Minibinder variants against the ribonuclease P protein component of Actinomycetota

The binder covered a mixed surface of the ribonuclease P protein component from Actinomycetota, made up of the N-terminal loop, the helix after it, part of the β-sheet and a basic helix nearby. Aromatic and aliphatic side chains lay there among arginines and lysines.

Target sequence: MLPVDARLTSSSDFARATKSGIRVTSQHFVGYLYLSPVTNESSAKCGLIISKSVGGSVKRHRVARKVRHAVAPTISSLPTGSLLVIRALGQDGDSNIETEITELISKLISRSEKVAAK

Starting minibinder, 91 residues: HNESPATRYRKILRRLRTLFGDIRAAIRLARRHGLTRFARNFTKFLRQAKRLYGQAANRDISVDEAESDATTAEDYYAMLENNFDLEIEEQ

Predicted complex (target, then binder):
């Protein structure tokens, strides 16, 4: 699962990720990835936006667990200071969330590295 | 739609009052579980949300800014709630 030190909690970090990060949209999710331009001792962090528009509490918790499970293998490989935010767009059902999230993160990393190389 | 600015502000303020109730309930629940870090984070966020409410109520920010900021606040709350639920599941 997602460890405590990888959980995004700061409002300023949340705003930085969602306003300054690279944004990619998939079928059921939007992803934001901010790569810190400076050396940062903080581990990479992930936050999930799963609003009531996604469904009831049981469904939101199920979607959240699946997304966290898909993020967990990647979070430790992100550079320190990285901020990842995943927004659910709703009506996901039991679709292949893990595959979709894995591909979304791959695209976020690829685009973010291209921007940083400039 | 072509809603008047006054109507848009009123709807935003109603959304924020709902958010206040949600945050207050989360604070009480976090304290019952002894999760003082979460209670502190929700309390800090409640203060931030109340400042936004004042800005919108006084029209110190445009209705478009108030809408965007209210949406950001609701999204941030959803993120904090998901973090809290994960902590509860882990005991």
């Amino acid at each position: 699962m997602l460890p405590v030190d990888a959980r995004l909690t700061s409002s300023s970090d949340f705003a930085r990720a969602t306003k300054s990060g690279i944004r990619v949209t998939s079928q059921h999710f939007v992803g934001y990835l901010y790569l810190s331009p400076v050396t940062n001792e903080s581990s990479a962090k992930c936050g999930l936006i799963i609003s009531k528009s996604v469904g009831g509490s049981v469904k939101r918790h199920r979607v959240a667990r699946k997304v966290r499970h898909a993020v967990a293998p990647t979070i430790s490989s992100l550079p320190t200071g990285s901020l990842l935010v995943i927004r659910a767009l709703g009506q996901d059902g039991d679709s292949n969330i893990e595959t979709e999230i894995t591909e979304l993160i791959s695209k976020l990393i690829s685009r973010s590295e291209k921007v940083a190389a400039k | 739609h072509n809603e008047s600015p006054a109507t848009r502000y009123r709807k935003i303020l109603r959304r924020l009052r709902t958010l206040f109730g949600d945050i207050r309930a989360a604070i009480r629940l976090a304290r019952r579980h002894g999760l003082t870090r979460f209670a502190r984070n929700f309390t800090k966020f409640l203060r931030q949300a109340k400042r936004l409410y004042g800005q919108a109520a006084n029209r110190d920010i445009s209705v478009d800014e108030a809408e965007s900021d209210a949406t950001t606040a609701e999204d941030y709350y959803a993120m904090l709630e998901n973090n809290f639920d994960l902590e509860i599941e882990e005991q």

The binder met this surface mainly through its third helix. All structures and outcomes here came from computed models of the complex and assessments of their interfaces, not from measurements. Each design was made from the working design, meaning the best so far, and compared with it.

1. Arg37Val with Asp75Gly ranked far lower, and no reliable binding pose emerged. Binder Asp75, in helix 3, had rested against target Phe14 and Ile49 and formed a salt bridge with Arg87, whereas binder Arg37, in helix 2, had no consistent contact. Glycine removes the side chain and tends to destabilize helices, making position 75 the likelier cause, though the mutations were not separated.

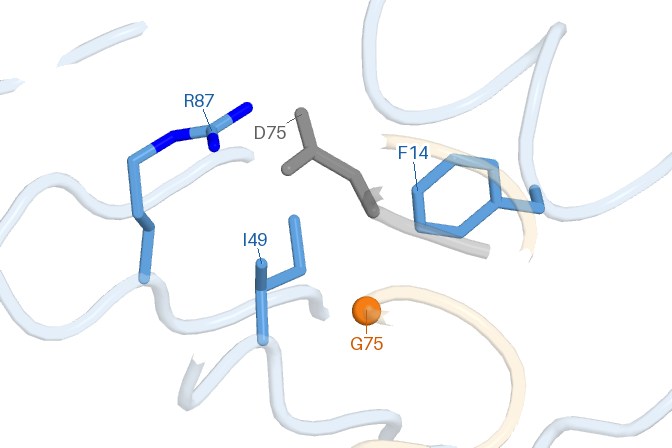
Asp75Gly overlaid on the earlier pose near target Phe14, Ile49 and Arg87, with the old side chain gray, the new residue orange and target residues blue. These views use one predicted model apiece and draw its polar contacts as dashes; the discussion ignores those that don't recur across predictions.

2. The calculation strongly disfavored Tyr76Asn with Ala78Val, both in helix 3, and could not place the binder with confidence. Tyr76 had hydrogen-bonded to the backbone of target Thr9 and Ser11 while lying against both, along with Ser10 and Phe14. Binder Ala78 had only grazed the target from Leu48 to Ser51. Losing the tyrosine looked more serious, but crowding by valine could not be excluded.

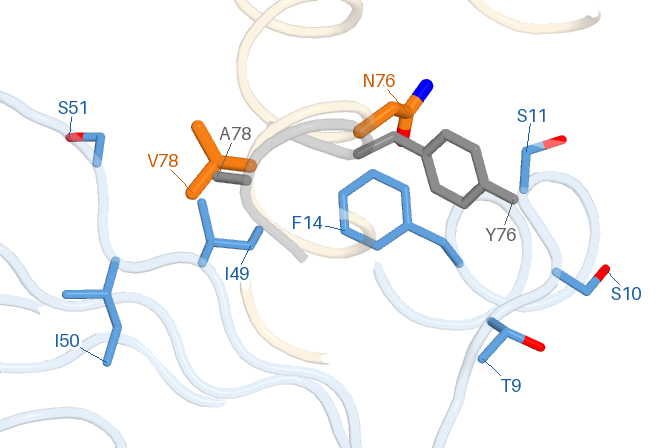
Tyr76Asn and Ala78Val, with target Thr9 to Ser11, Phe14 and Ile49 to Ser51.

3. Leu80Pro ranked far lower and gave no dependable pose. The leucine had only brushed target Thr9, so lost contact explained little. Proline lacks the amide hydrogen that a helix needs, and it probably distorted helix 3 in the middle of the binding face.

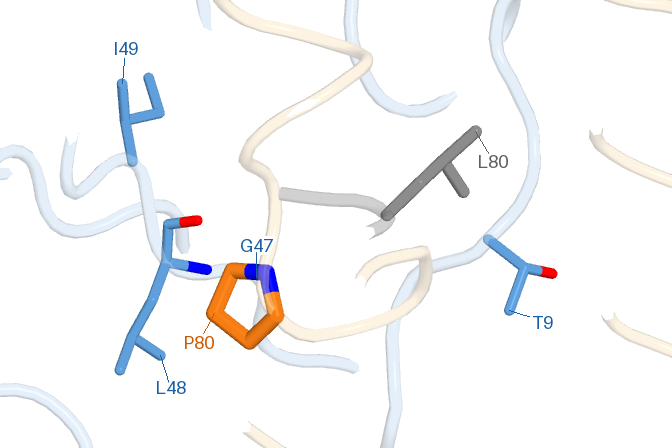
Leu80Pro overlaid on the earlier pose, with target Thr9, Gly47, Leu48 and Ile49.

4. With Asp75Gln, predicted affinity decreased. Glutamine still touched target Phe14 but lost both the contact with Ile49 and the salt bridge to Arg87. This suggested that a short, negatively charged side chain suited the spot beside the arginine better than a longer, neutral amide.

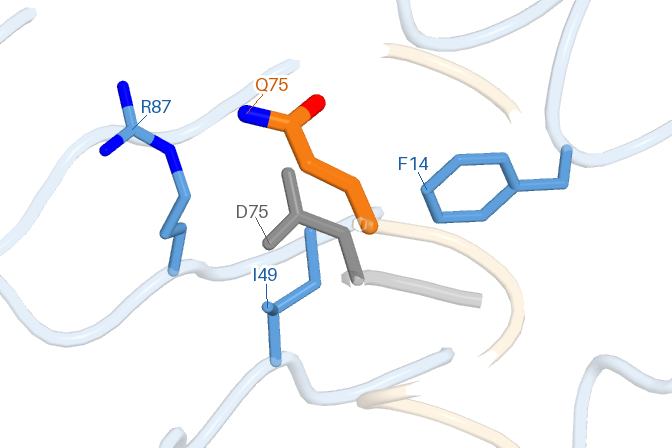
Asp75Gln beside target Phe14, Ile49 and Arg87.

5. Gln48Ser with Tyr76Phe was strongly disfavored, leaving the binder without a convincing pose. Gln48, in binder helix 2, had hydrogen-bonded to target Ser11, and serine has much less reach. Phenylalanine kept the ring at position 76 but lacked the hydroxyl for bonding to the target backbone. The pair plausibly removed neighboring polar anchors, with the share of each unknown.

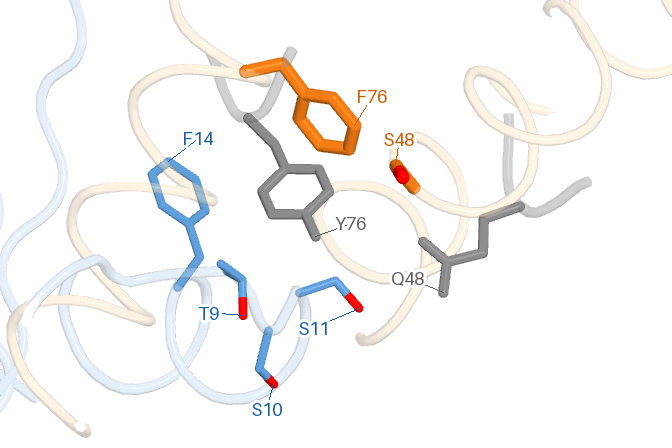
Tyr76Phe and Gln48Ser overlaid on the earlier pose, with target Thr9, Ser10, Ser11 and Phe14.

6. Tyr76Asn alone ranked far lower, again with no trustworthy pose. This mutation was therefore enough to disrupt the modelled complex without Ala78Val. Asparagine can form hydrogen bonds, but it was probably too short to reach the backbone of target Thr9 and Ser11, and it offered Phe14 no ring.

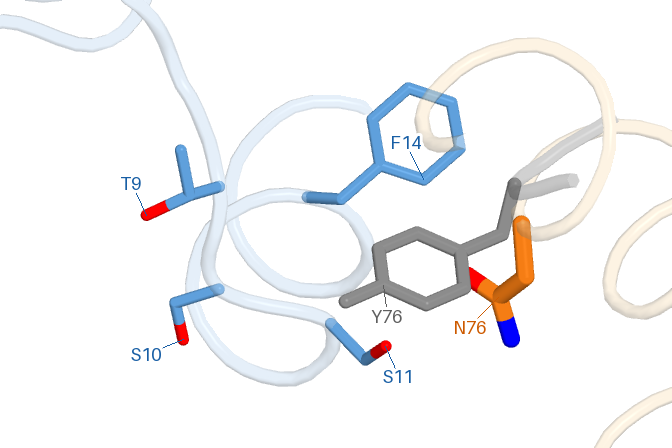
Tyr76Asn beside target Thr9, Ser10, Ser11 and Phe14.

7. Predicted affinity decreased with Glu89Trp, near the end of helix 3. A salt bridge to target Arg65 gave way to packing against Val58 and His61, and binder Asn82 gained a hydrogen bond to the backbone of target Ile50. The new contacts apparently did not repay the exchange of an acid for a bulky ring beside this basic helix.

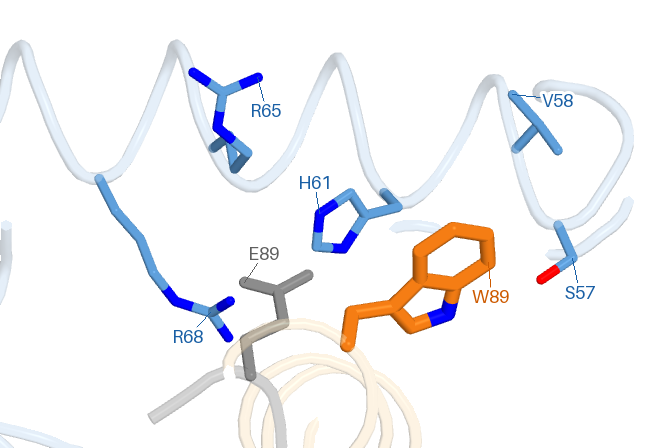
Glu89Trp with target Ser57, Val58, His61, Arg65 and Arg68.

8. Phe38Thr with Met79Asn ranked higher and became the working design. Met79, in binder helix 3, had lain against target Leu8, Thr9, Phe14, Gly47 and Leu48. Asparagine stayed against Phe14 and Gly47 and hydrogen-bonded to the backbone of Leu8 and Leu48, with a main-chain bond to Leu48 as well. Binder Asn82 also settled against target Leu48, while binder Thr72 left Phe14. Satisfying exposed backbone groups was a plausible reason for the gain. Position 38, in helix 2, had no lasting target contact before or after, but an effect through the binder's fold remained possible.

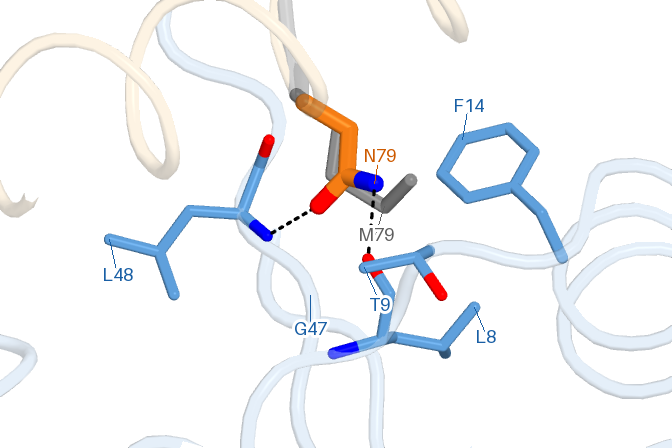
Met79Asn among target Leu8, Thr9, Phe14, Gly47 and Leu48.

9. Asn82Phe with Asn83His, both in helix 3, sharply decreased predicted affinity. Position 82 shifted from target Leu48 to Ala64. His83 kept the asparagine's hydrogen bond to the backbone of target Leu8, added one to that of Cys46 and touched Arg7 and Thr9. Binder Leu80 gained contact with target Thr9, while binder Asn79 lost Gly47. The contacts did not readily explain so large a drop, although the bigger residues may have disturbed the fit around Asn79.

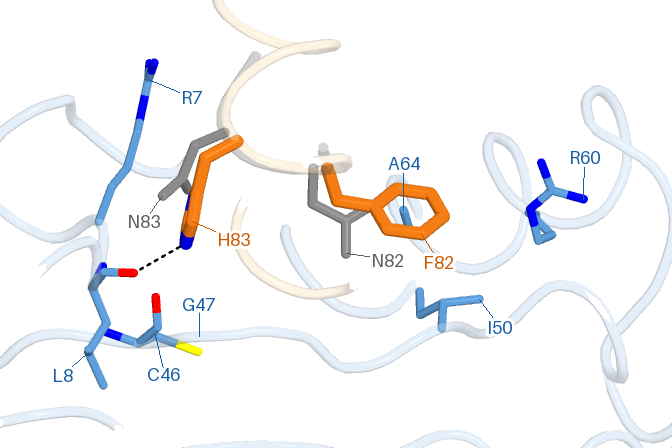
Asn82Phe and Asn83His with target residues including Arg7, Leu8, Cys46, Gly47 and Ala64.

10. Asn79Trp ranked far lower. Tryptophan kept a bond to the backbone of target Leu8 and spread over Leu8 to Ser11, Phe14 and Gly47, but the bonds to Leu48 disappeared. Binder Asp75 lost contact with target Phe14, and binder Tyr76 lost its bond to the Thr9 backbone. New contacts from Tyr76 to target Ser11 and from Ala78 to target Ser51 did not compensate. The large ring seemed to gain packing at the expense of well-placed hydrogen bonds.

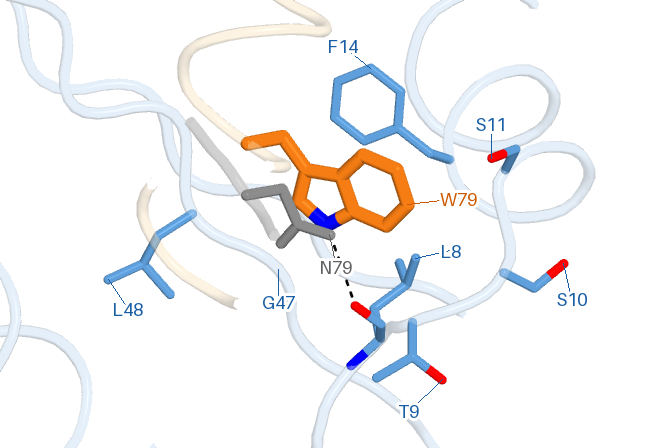
Asn79Trp with target Leu8 to Ser11, Phe14, Gly47 and Leu48.

11. The calculation strongly disfavored Asn82Tyr with Asn83Ser. Tyr82 lay against target Ala64 and Arg68 instead of Leu48, and Ser83 lost the bond to the Leu8 backbone, merely skimming Arg7. Binder Leu86 also left target Arg7, though binder Asp69 gained a salt bridge to target Lys19. As in design 9, an aromatic residue at position 82 accompanied a large drop, but neither design isolated it.

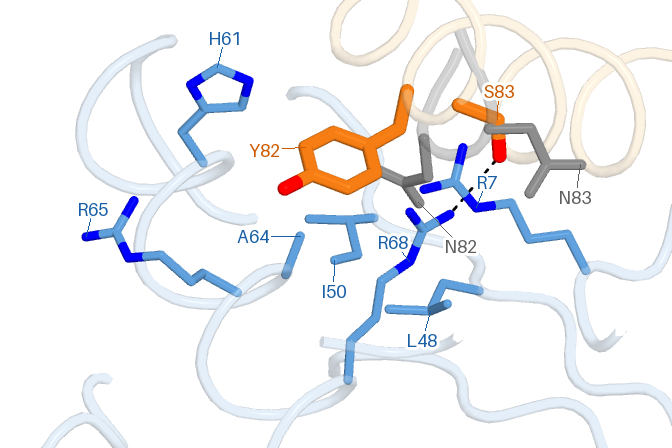
Asn82Tyr and Asn83Ser with target residues including Arg7, Leu48, Ala64 and Arg68.

12. Leu86Ile with Glu90Val, toward the end of helix 3, ranked far lower. Isoleucine retained the leucine's contacts with target Arg7 and Arg68, but valine lost the salt bridge to Arg7 and found no regular partner. Binder Asp69 paired with target Lys19, and binder Asn79 lost Gly47. The missing charge pair was one likely cost, and two β-branched residues may also have weakened the helix.

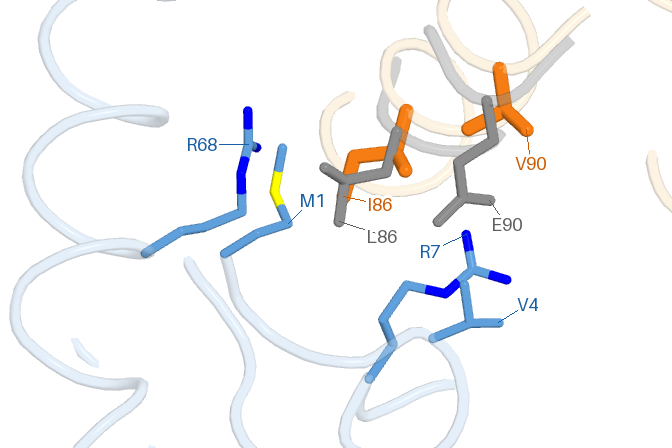
Leu86Ile and Glu90Val with target Met1, Val4, Arg7 and Arg68.

13. Asn41Leu increased predicted affinity and was carried into the working design. Asn41, in helix 2, had made no persistent target contact, whereas leucine reached Thr9, whose methyl group offers a small nonpolar surface. The bond from binder Gln48 to target Ser11, seen in the starting model, reappeared. Target Lys19 gained a salt bridge with binder Asp69 and packing from Thr72, while binder Asp22 lost its salt bridge to target Lys52. The benefit may have combined direct packing with a small adjustment of the whole binder.

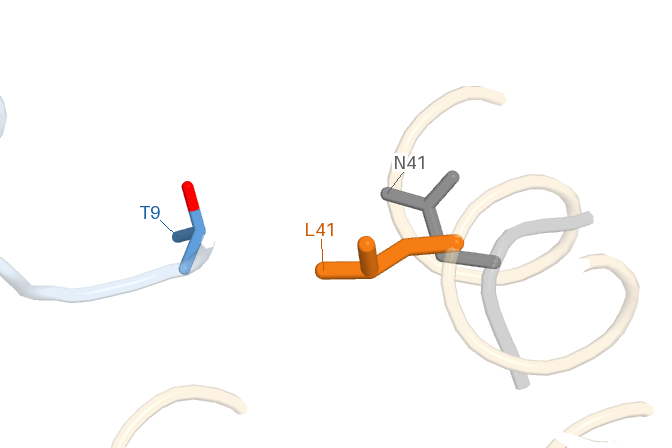
Asn41Leu beside target Thr9.

14. Arg37Glu ranked about the same and was not kept. Neither side chain engaged the target consistently from this helix 2 position, and the only contact lost was between binder Leu86 and target Met1. Reversing the charge apparently mattered little without a partner nearby, even against a basic target.

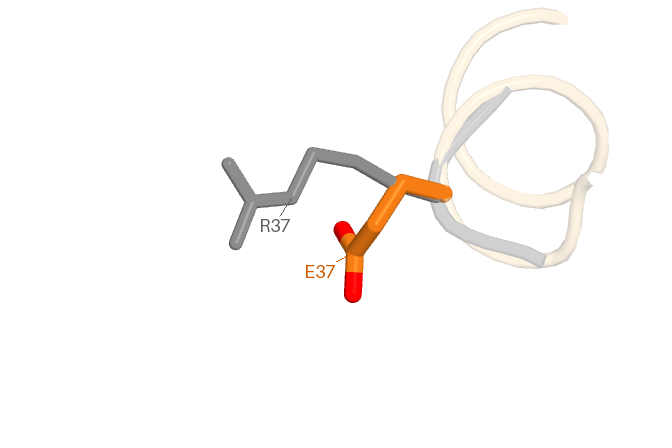
Arg37Glu, with no target residue close enough to be drawn.

15. Predicted affinity decreased steeply with Ser68Glu and Leu86Pro, both in helix 3. Binder Glu68 leaned on target Lys19, which serine had hardly reached, but proline gave up the leucine's contacts with target Met1, Arg7 and Arg68. Binder Glu90 lost its salt bridge to Arg7, and binder Asn82 traded a hydrogen bond to target Arg68 for packing and a backbone bond at Ile50. Binder Glu81 paired with target Arg60. This rearrangement was consistent with proline disrupting the end of the helix, although it was not tested alone.

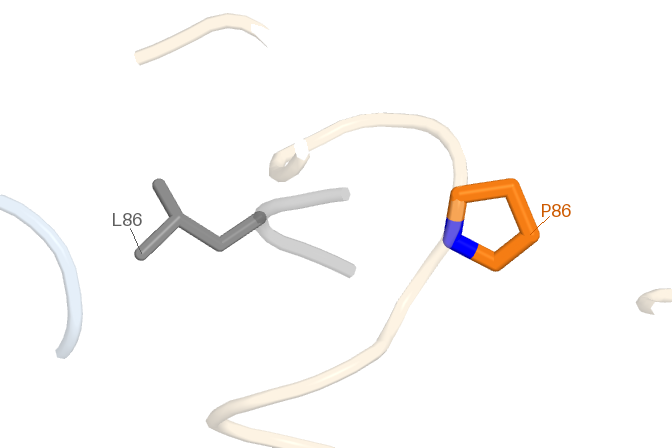
Leu86Pro with the old binder overlaid on the new pose and no target residue close enough to be drawn.

16. Asn83Trp with Glu89Asn left predicted affinity essentially unchanged, so the working design stayed. Trp83 preserved the bond to the backbone of target Leu8 and lay against Leu2, Arg7, Leu48 and Arg68. Binder Leu80 gained target Thr9, and binder Leu86 lost Met1. Glu89 by now only grazed target His61, so there was little to lose when asparagine made no stable contact. Position 83 seemed able to accept bulk, though opposing effects of the two mutations could have cancelled.

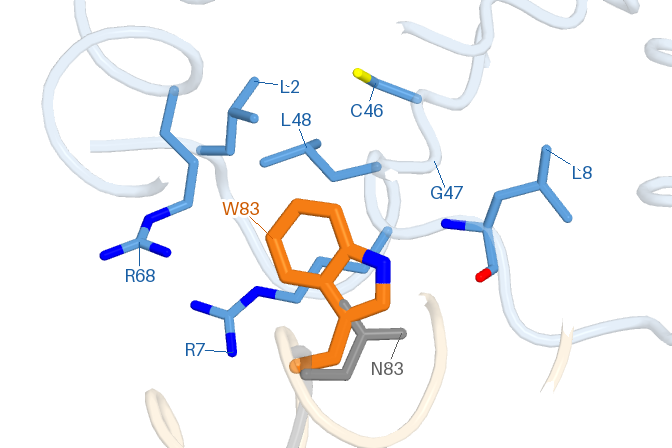
Asn83Trp with target Leu2, Arg7, Leu8, Cys46 to Leu48 and Arg68.

The best overall was design 13, carrying Phe38Thr, Asn41Leu and Met79Asn. It ranked far higher than the start, and its interface was predicted with confidence.

Final sequence: HNESPATRYRKILRRLRTLFGDIRAAIRLARRHGLTRTARLFTKFLRQAKRLYGQAANRDISVDEAESDATTAEDYYANLENNFDLEIEEQ

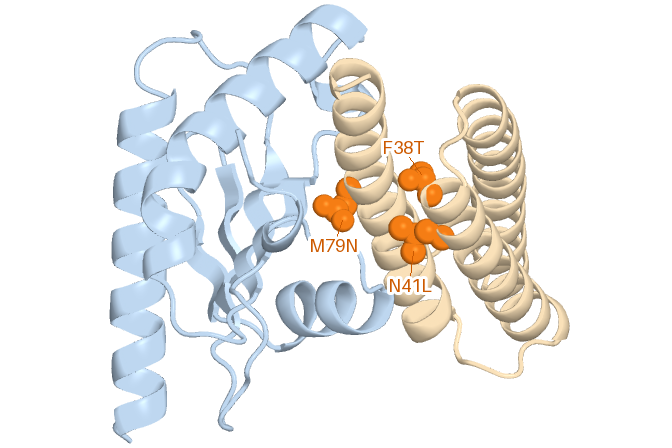
The whole final complex, with the target pale blue, the binder pale orange and side chains that differ from the start as orange spheres.

Taken together, the predictions favored a helix that hydrogen-bonded to the target's exposed backbone while packing around Phe14. At its center they preferred tyrosine at binder position 76, for the backbone of target Thr9 and Ser11, and a small amide at 79, bridging target Leu8 and Leu48. The better-ranked designs also kept asparagine at 82 and a hydrogen-bonding side chain at 83 that reached the Leu8 backbone.

Around that center, they favored aspartate at binder position 75 facing target Arg87 and leucine at 41 against target Thr9. The best model also paired binder Glu90 with target Arg7, Asp69 with Lys19 and Gln48 with Ser11, and set binder Leu86 against target Met1, Arg7 and Arg68, though none of these was tested alone. The calculation disfavored proline in helix 3, loss of the acid at 75 and tryptophan at 79 or 89, as well as the paired mutations that put an aromatic ring at 82 or valine at 90. Extra packing was generally a poor predicted trade for an existing backbone hydrogen bond or a salt bridge from helix 3.